# A helical minibinder against a DUF7665 protein

The target was a DUF7665 domain-containing protein from Pseudomonadota, possibly a single domain of the full protein.

Target sequence: MSAPSEFQTPDARAFSADVGGALFRLGEADGKWQLRKIAWPYALIDVVAVSGSFTFRFELSQFPVQPPTAQLWDPEADAPLPQQHWPQSRGGRIRDVFRPDWQQGTALYLACDRVTIQTHPGWSTQMPARLWRNDGSIVQYLEELHVLLNSPDFSPPLVAATPACM

Starting binder, 79 residues: RRRRARRRRRARRERRYRRRVRLLQRIVEEFGDDLNPEELRKMLRIVRRILRRIREEGFDEGIIEEAEAFLRELERRAR

Co-folded model of the target and the binder:
Amino acid sequence: MSAPSEFQTPDARAFSADVGGALFRLGEADGKWQLRKIAWPYALIDVVAVSGSFTFRFELSQFPVQPPTAQLWDPEADAPLPQQHWPQSRGGRIRDVFRPDWQQGTALYLACDRVTIQTHPGWSTQMPARLWRNDGSIVQYLEELHVLLNSPDFSPPLVAATPACM
Amino acid sequence: RRRRARRRRRARRERRYRRRVRLLQRIVEEFGDDLNPEELRKMLRIVRRILRRIREEGFDEGIIEEAEAFLRELERRAR
Repeated sequence: MSAPSEFQTPDARAFSADVGGALFRLGEADGKWQLRKIAWPYALIDVVAVSGSFTFRFELSQFPVQPPTAQLWDPEADAPLPQQHWPQSRGGRIRDVFRPDWQQGTALYLACDRVTIQTHPGWSTQMPARLWRNDGSIVQYLEELHVLLNSPDFSPPLVAATPACM
Repeated sequence: RRRRARRRRRARRERRYRRRVRLLQRIVEEFGDDLNPEELRKMLRIVRRILRRIREEGFDEGIIEEAEAFLRELERRAR
């Protein structure tokens, strides 16, 4: 399917423009993340960690007016990443963000995540600088993930995973 | 066996560095004069880091020459 003649919704066009922009592509060239594919309203993006990389499936409905929500993904199985392959936490921060029992693992506990924002209305007064803006970029979310996965808190999964980036 | 695995990992790193240089080149080709100074500074930092690693690893002269030529072009644009 080579022809991109199909109509795109405004949110899909905004996201396509975002990942085609210089900042997203500089992150790819810097080896921080890589777009795998877009299957609207989802996108698969790999984020590079201290060791290895992890695929995230973003749900992007109404992007960028609504923030994305993301979960750890197994791109080979096209399914949620089994918990034994999740990144581990030395100091607890990664455990606080990647919670298998939070929203049944379908969202990340981050100030820029749609589901987390929706469930914490007081955060707008407590940490306004970390919340999503209606003109936000996926780069905002990806930088948060990259900083986290390359922090001293990071520890590799309990079970070695199939490489997420091929 | 350990020696063969080391050679395969090194080859994968070299391919990744080549890909990263090509990605940066495509950004310059596509955006050209629309790249703002902060974007150019980021590109300079990335290319310099890649070149340092390529030299430390002792990879092929071709990738070093390619990265050096691109660095000179970026430096011209940043002046």

The site centered on a helical stretch of the target, from G20 to D30, where nonpolar A22, L26 and A29 lay among charged R25, E28 and D30. The binder faced it with two helices. All structures and outcomes here are computed predictions, untested by experiment.

## Helix 1 and its neighbors

The first variant changed L to F at position 24, where the leucine rested on target A29. This was predicted to destabilize the complex. The binder shifted pose and the phenylalanine found no steady contact, perhaps because the ring was too bulky there. The start remained the working design.

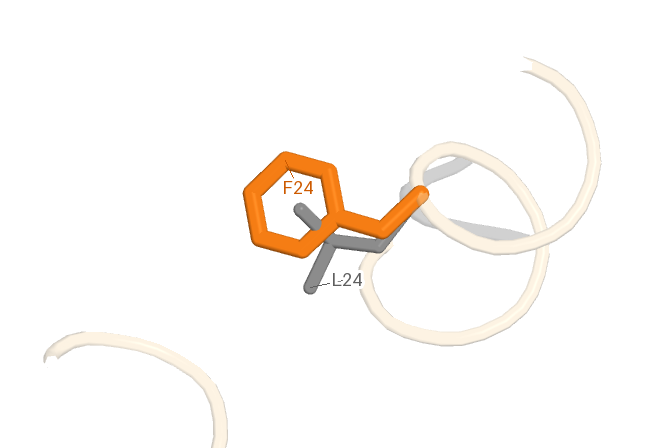
L to F at position 24, with the old binder overlaid on the new pose (old side chain gray, new orange, target residues blue, though none is near enough to appear). The close-ups each come from a single predicted structure, whose polar contacts are dashed; some don't hold up in repeat predictions, and the text doesn't count them.

Next came L to F at position 23, R to Y at 26, K to R at 42 and R to K at 49. The originals respectively packed on target E28 and A29, grazed R25, lay against L26 and formed a salt bridge with D30. The set was predicted to destabilize the complex severely and was dropped. No reliable pose emerged, and no single edit could be blamed.

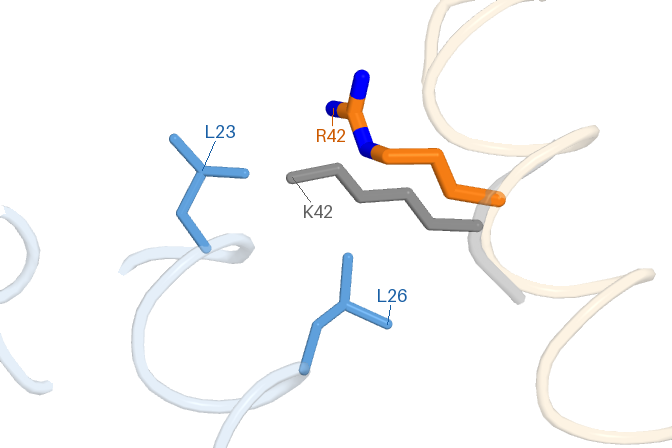
K to R at position 42, overlaid on the earlier pose, with target L23 and L26.

F to L at position 31 replaced a ring lying on target G21 and A22. Stabilization was predicted, and this became the working design. The leucine touched only A22, while contact with target L26 passed from binder E39 to I46. The smaller side chain may have let the helices settle more comfortably.

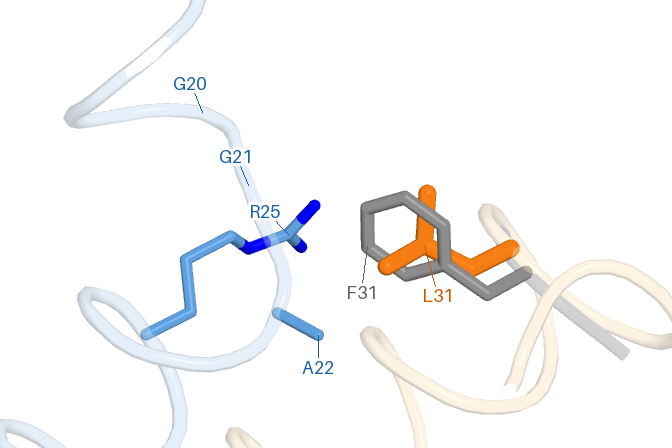
F to L at position 31, with target G20, G21, A22 and R25.

Another variant combined R to M at position 20, L to E at 23, L to G at 35 and K to S at 42. Binder R20 had gripped target A29 and D30 through packing, backbone hydrogen bonds and a salt bridge to D30. The two leucines touched target A29 and, faintly, A22, and the lysine now lay on target L23. Strong destabilization was predicted, with no credible pose, and the edits were discarded. Shedding so much packing and polar contact at once may have been too costly.

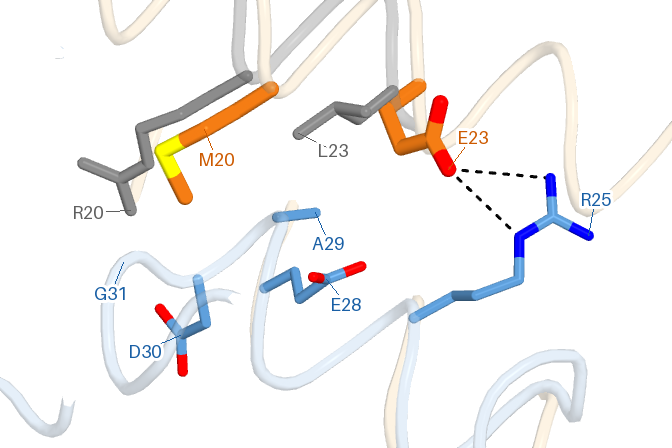
R to M at position 20 and L to E at 23, with target R25 and E28 through G31.

## The rim of the site

E to K at position 39 reversed the charge of a helix 2 residue resting on target A22. This was predicted to destabilize the complex greatly and was not kept. No dependable pose remained. The old contact does not explain this, though another positive charge may have been unwelcome on an arginine-rich binder near target R25.

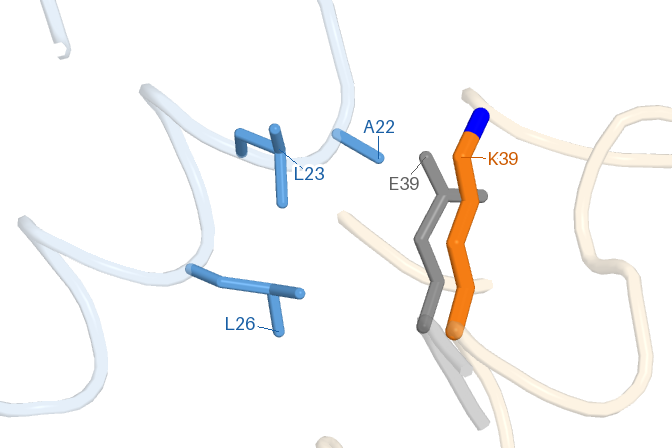
E to K at position 39, overlaid on the earlier pose, with target A22, L23 and L26.

R to V at position 16 removed an arginine that leaned on M166, at the target's C terminus. The edit was predicted to stabilize the complex and was carried forward. The valine made no steady target contact, so the contacts leave the gain unexplained.

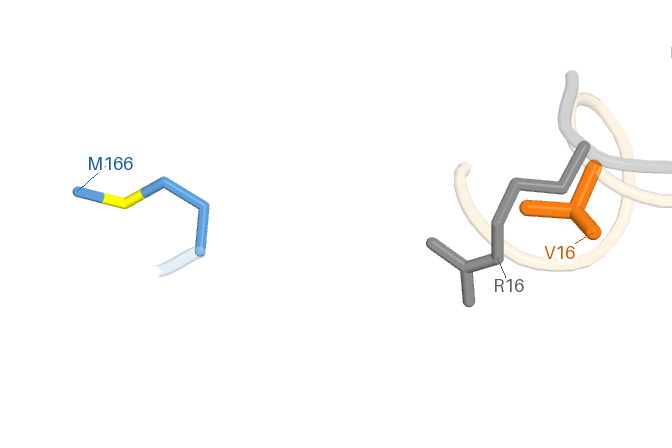
R to V at position 16, with target M166.

## The face opposite target R25 and A29

The following variant made R to H at position 20, L to Q at 23, R to D at 26 and E to D at 30. The first arginine held target A29 and D30, and the leucine packed on A29. The second arginine sat near the like-charged target R25, with which the glutamate formed a salt bridge. Together they were predicted to stabilize the complex, and all entered the working design.

The histidine kept the packing and backbone hydrogen bond at target A29 but lost target D30, and the glutamine still covered A29. Binder D26 grazed target R25, while binder D30 both paired with it and packed on it. Contact with target L26 returned from binder I46 to E39. Reduced charge repulsion may have helped, but no edit was isolated.

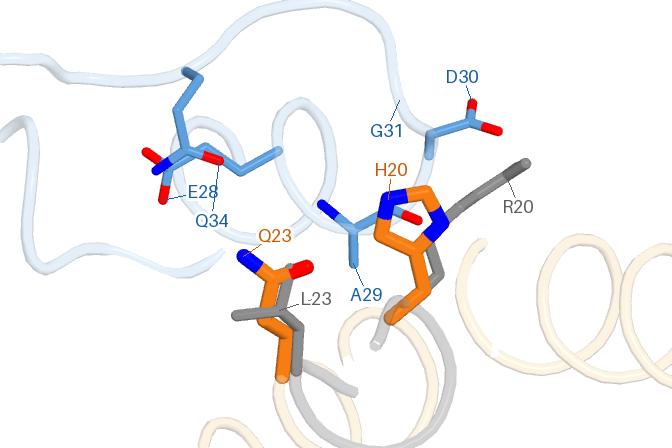
R to H at position 20 and L to Q at 23, with target E28 through G31 and Q34.

R to K at position 19 altered a residue with no steady target contact. Predicted stability hardly moved, and the arginine stayed. The lysine hydrogen-bonded to target Q34, but such an exposed bond probably gains little over bonding to water.

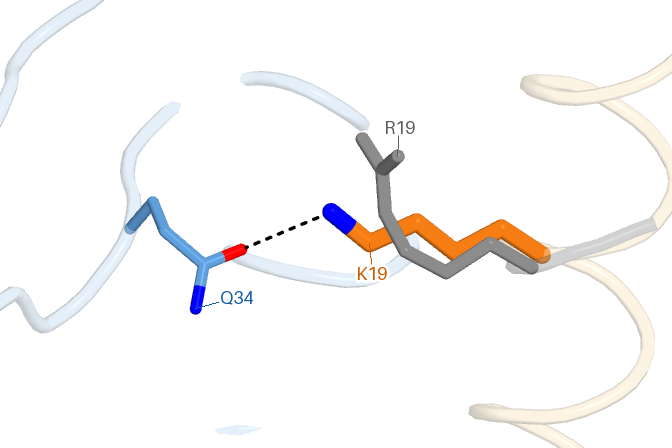
R to K at position 19, with target Q34.

Then came H to L at position 20, D to E at 30, L to V at 35 and M to K at 43. These residues had respectively bonded to the target A29 backbone, paired with R25, brushed A22 and packed on L26. The prediction was a much less stable complex, without a trustworthy pose, so none was retained. Losing the hydrogen bond or putting a charge against target L26 could each have contributed.

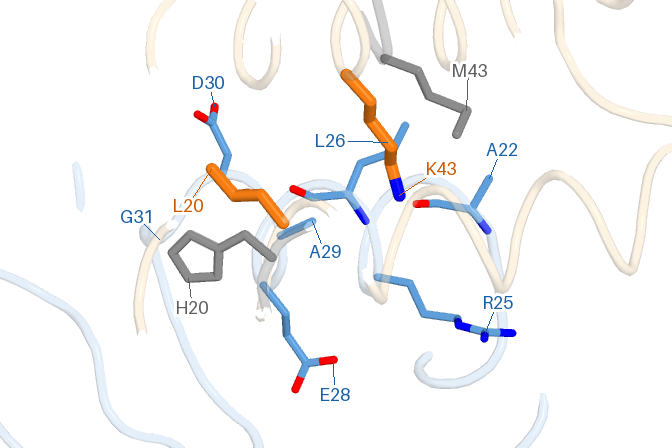
H to L at position 20 and M to K at 43, overlaid on the earlier pose, with target A22, R25, L26, A29 and D30.

## Around target L26 and A29

K to R at position 42, now alone, changed a residue packed on target L26. It was predicted to leave stability essentially unchanged and was not adopted. Arginine made the same contact, suggesting that either long aliphatic stem served.

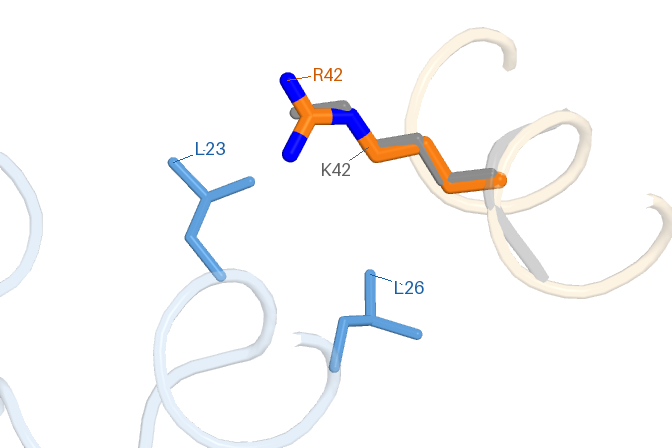
K to R at position 42, with target L23 and L26.

A further variant joined H to A at position 20, Q to D at 23, I to D at 27 and E to I at 39. The first two had contacted target A29, the isoleucine R25 and L26, and the glutamate A22 and L26. Marked destabilization was predicted, no convincing pose survived, and the set was rejected. Short, charged aspartates were plausibly poor covers for nonpolar surface, though the edits cannot be separated.

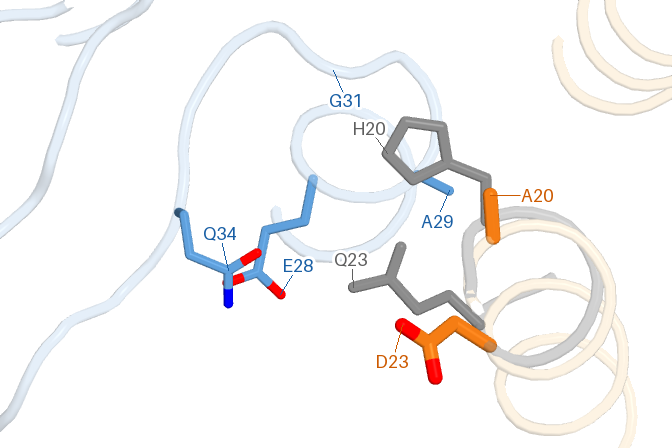
H to A at position 20 and Q to D at 23, overlaid on the earlier pose, with target E28, A29, G31 and Q34.

Q to F at position 23 swapped the side chain covering target A29. By itself it was predicted to destabilize the complex sharply, so glutamine stayed. There was no reliable pose, as in the earlier variant carrying this phenylalanine. Since leucine and glutamine both fitted, the rigid ring probably lacked room.

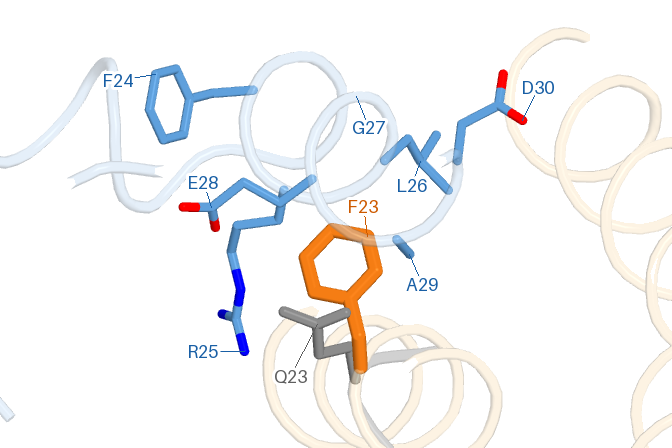
Q to F at position 23, overlaid on the earlier pose, with target F24 through D30.

I to L at position 27 reshaped the residue lying on target R25 and L26. Neither stabilization nor destabilization was predicted, and isoleucine remained. Leucine kept those contacts and reached target A22, while binder Q23 picked up target E28. Either aliphatic shape apparently sufficed.

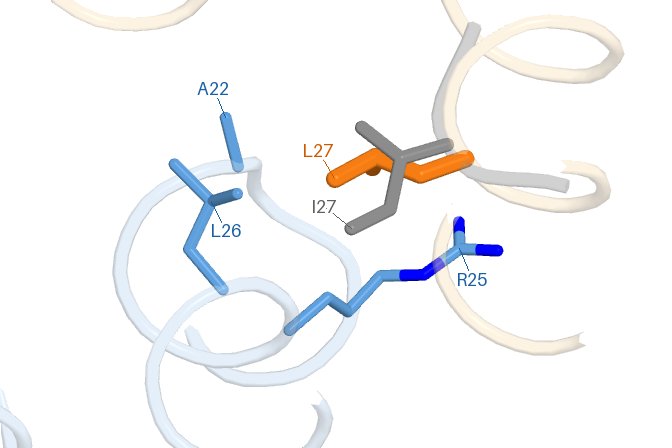
I to L at position 27, with target A22, R25 and L26.

The next variant made L to Y at position 24, I to Q at 27, D to E at 30 and K to Y at 42. The originals touched target A29, R25 with L26, R25, and L26, respectively. This was predicted to destabilize the complex heavily and was set aside. The binder moved: its Y24, Q27 and E30 met the target between Q8 and R13, and its Y42 reached target F7, T9, D11, W40 and P41. These new contacts apparently could not replace the original fit.

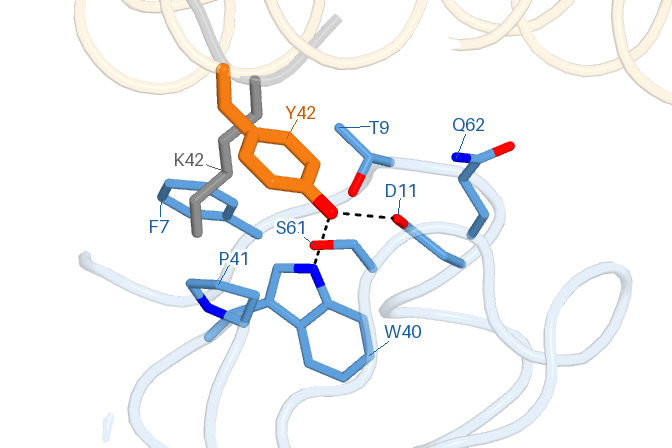
K to Y at position 42, with the old binder overlaid on the new pose, beside target F7, T9, D11, W40 and P41.

## Beside target A22 and R25

E to L at position 39 removed the charge from a residue touching target A22 and L26. The complex was predicted to be about as stable, and glutamate stayed. Leucine touched only A22, while binder D30 and L31 lost their packing on target R25 and A22. The negative charge thus seemed dispensable, pointing to lysine itself as the earlier problem.

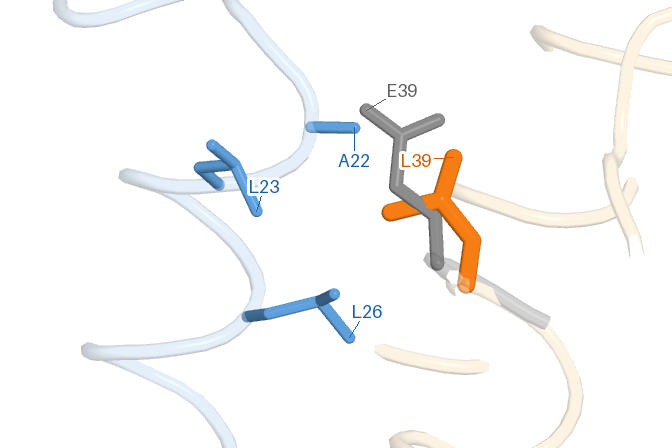
E to L at position 39, with target A22, L23 and L26.

D to K at position 26 reversed a charge that only skimmed target R25. No appreciable change in stability was predicted, and aspartate was retained. Lysine was equally peripheral, suggesting that charge here mattered little and was unlikely to explain the earlier combined gain.

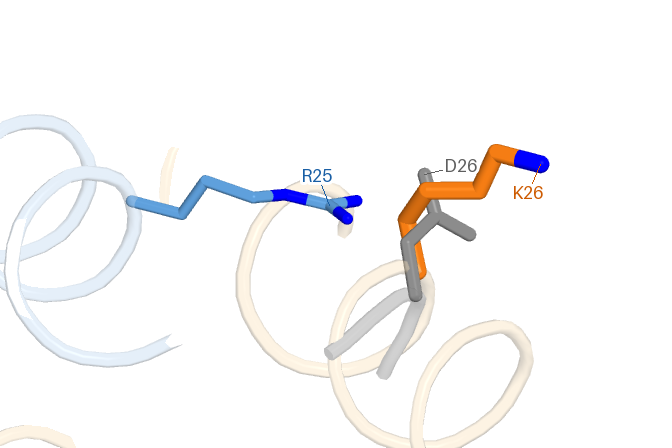
D to K at position 26, with target R25.

## What the target wants

The best design carried V16, H20, Q23, D26, D30 and L31. It was predicted to form a far more stable complex than the start, with a confidently modelled interface.

Final sequence: RRRRARRRRRARRERVYRRHVRQLQDIVEDLGDDLNPEELRKMLRIVRRILRRIREEGFDEGIIEEAEAFLRELERRAR

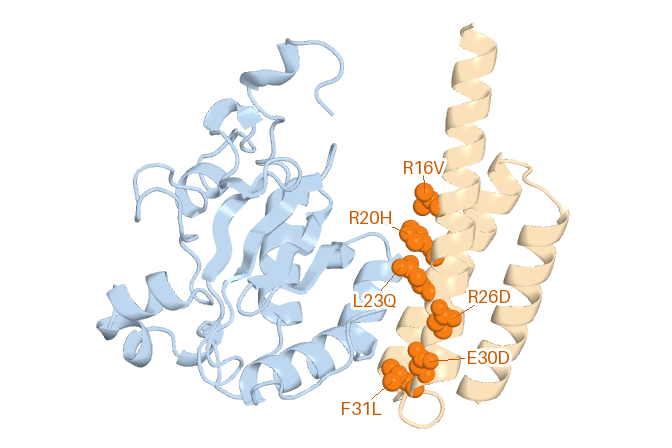
The final complex, with the target pale blue, the binder pale orange and side chains changed from the start as orange spheres.

The predictions favored modest side chains fitted closely to the target helix. Around target A29, that meant histidine at binder position 20 bonding to the backbone, glutamine or leucine at 23, and leucine at 24. Target R25 and L26 accepted isoleucine or leucine at 27, with an acidic residue at 30 pairing with R25. Target A22 preferred leucine to phenylalanine at 31.

On helix 2, methionine at 43 and lysine or arginine at 42 covered target L26, and 39 tolerated glutamate or leucine. Binder I46 and R49 met target D30 through packing and a salt bridge, although neither was changed alone. Outside the core, valine was favored over arginine at 16, and the swaps at 19 and 26 mattered little. The clearest things to avoid, by these predictions, were phenylalanine at 23 or 24 and lysine at 39.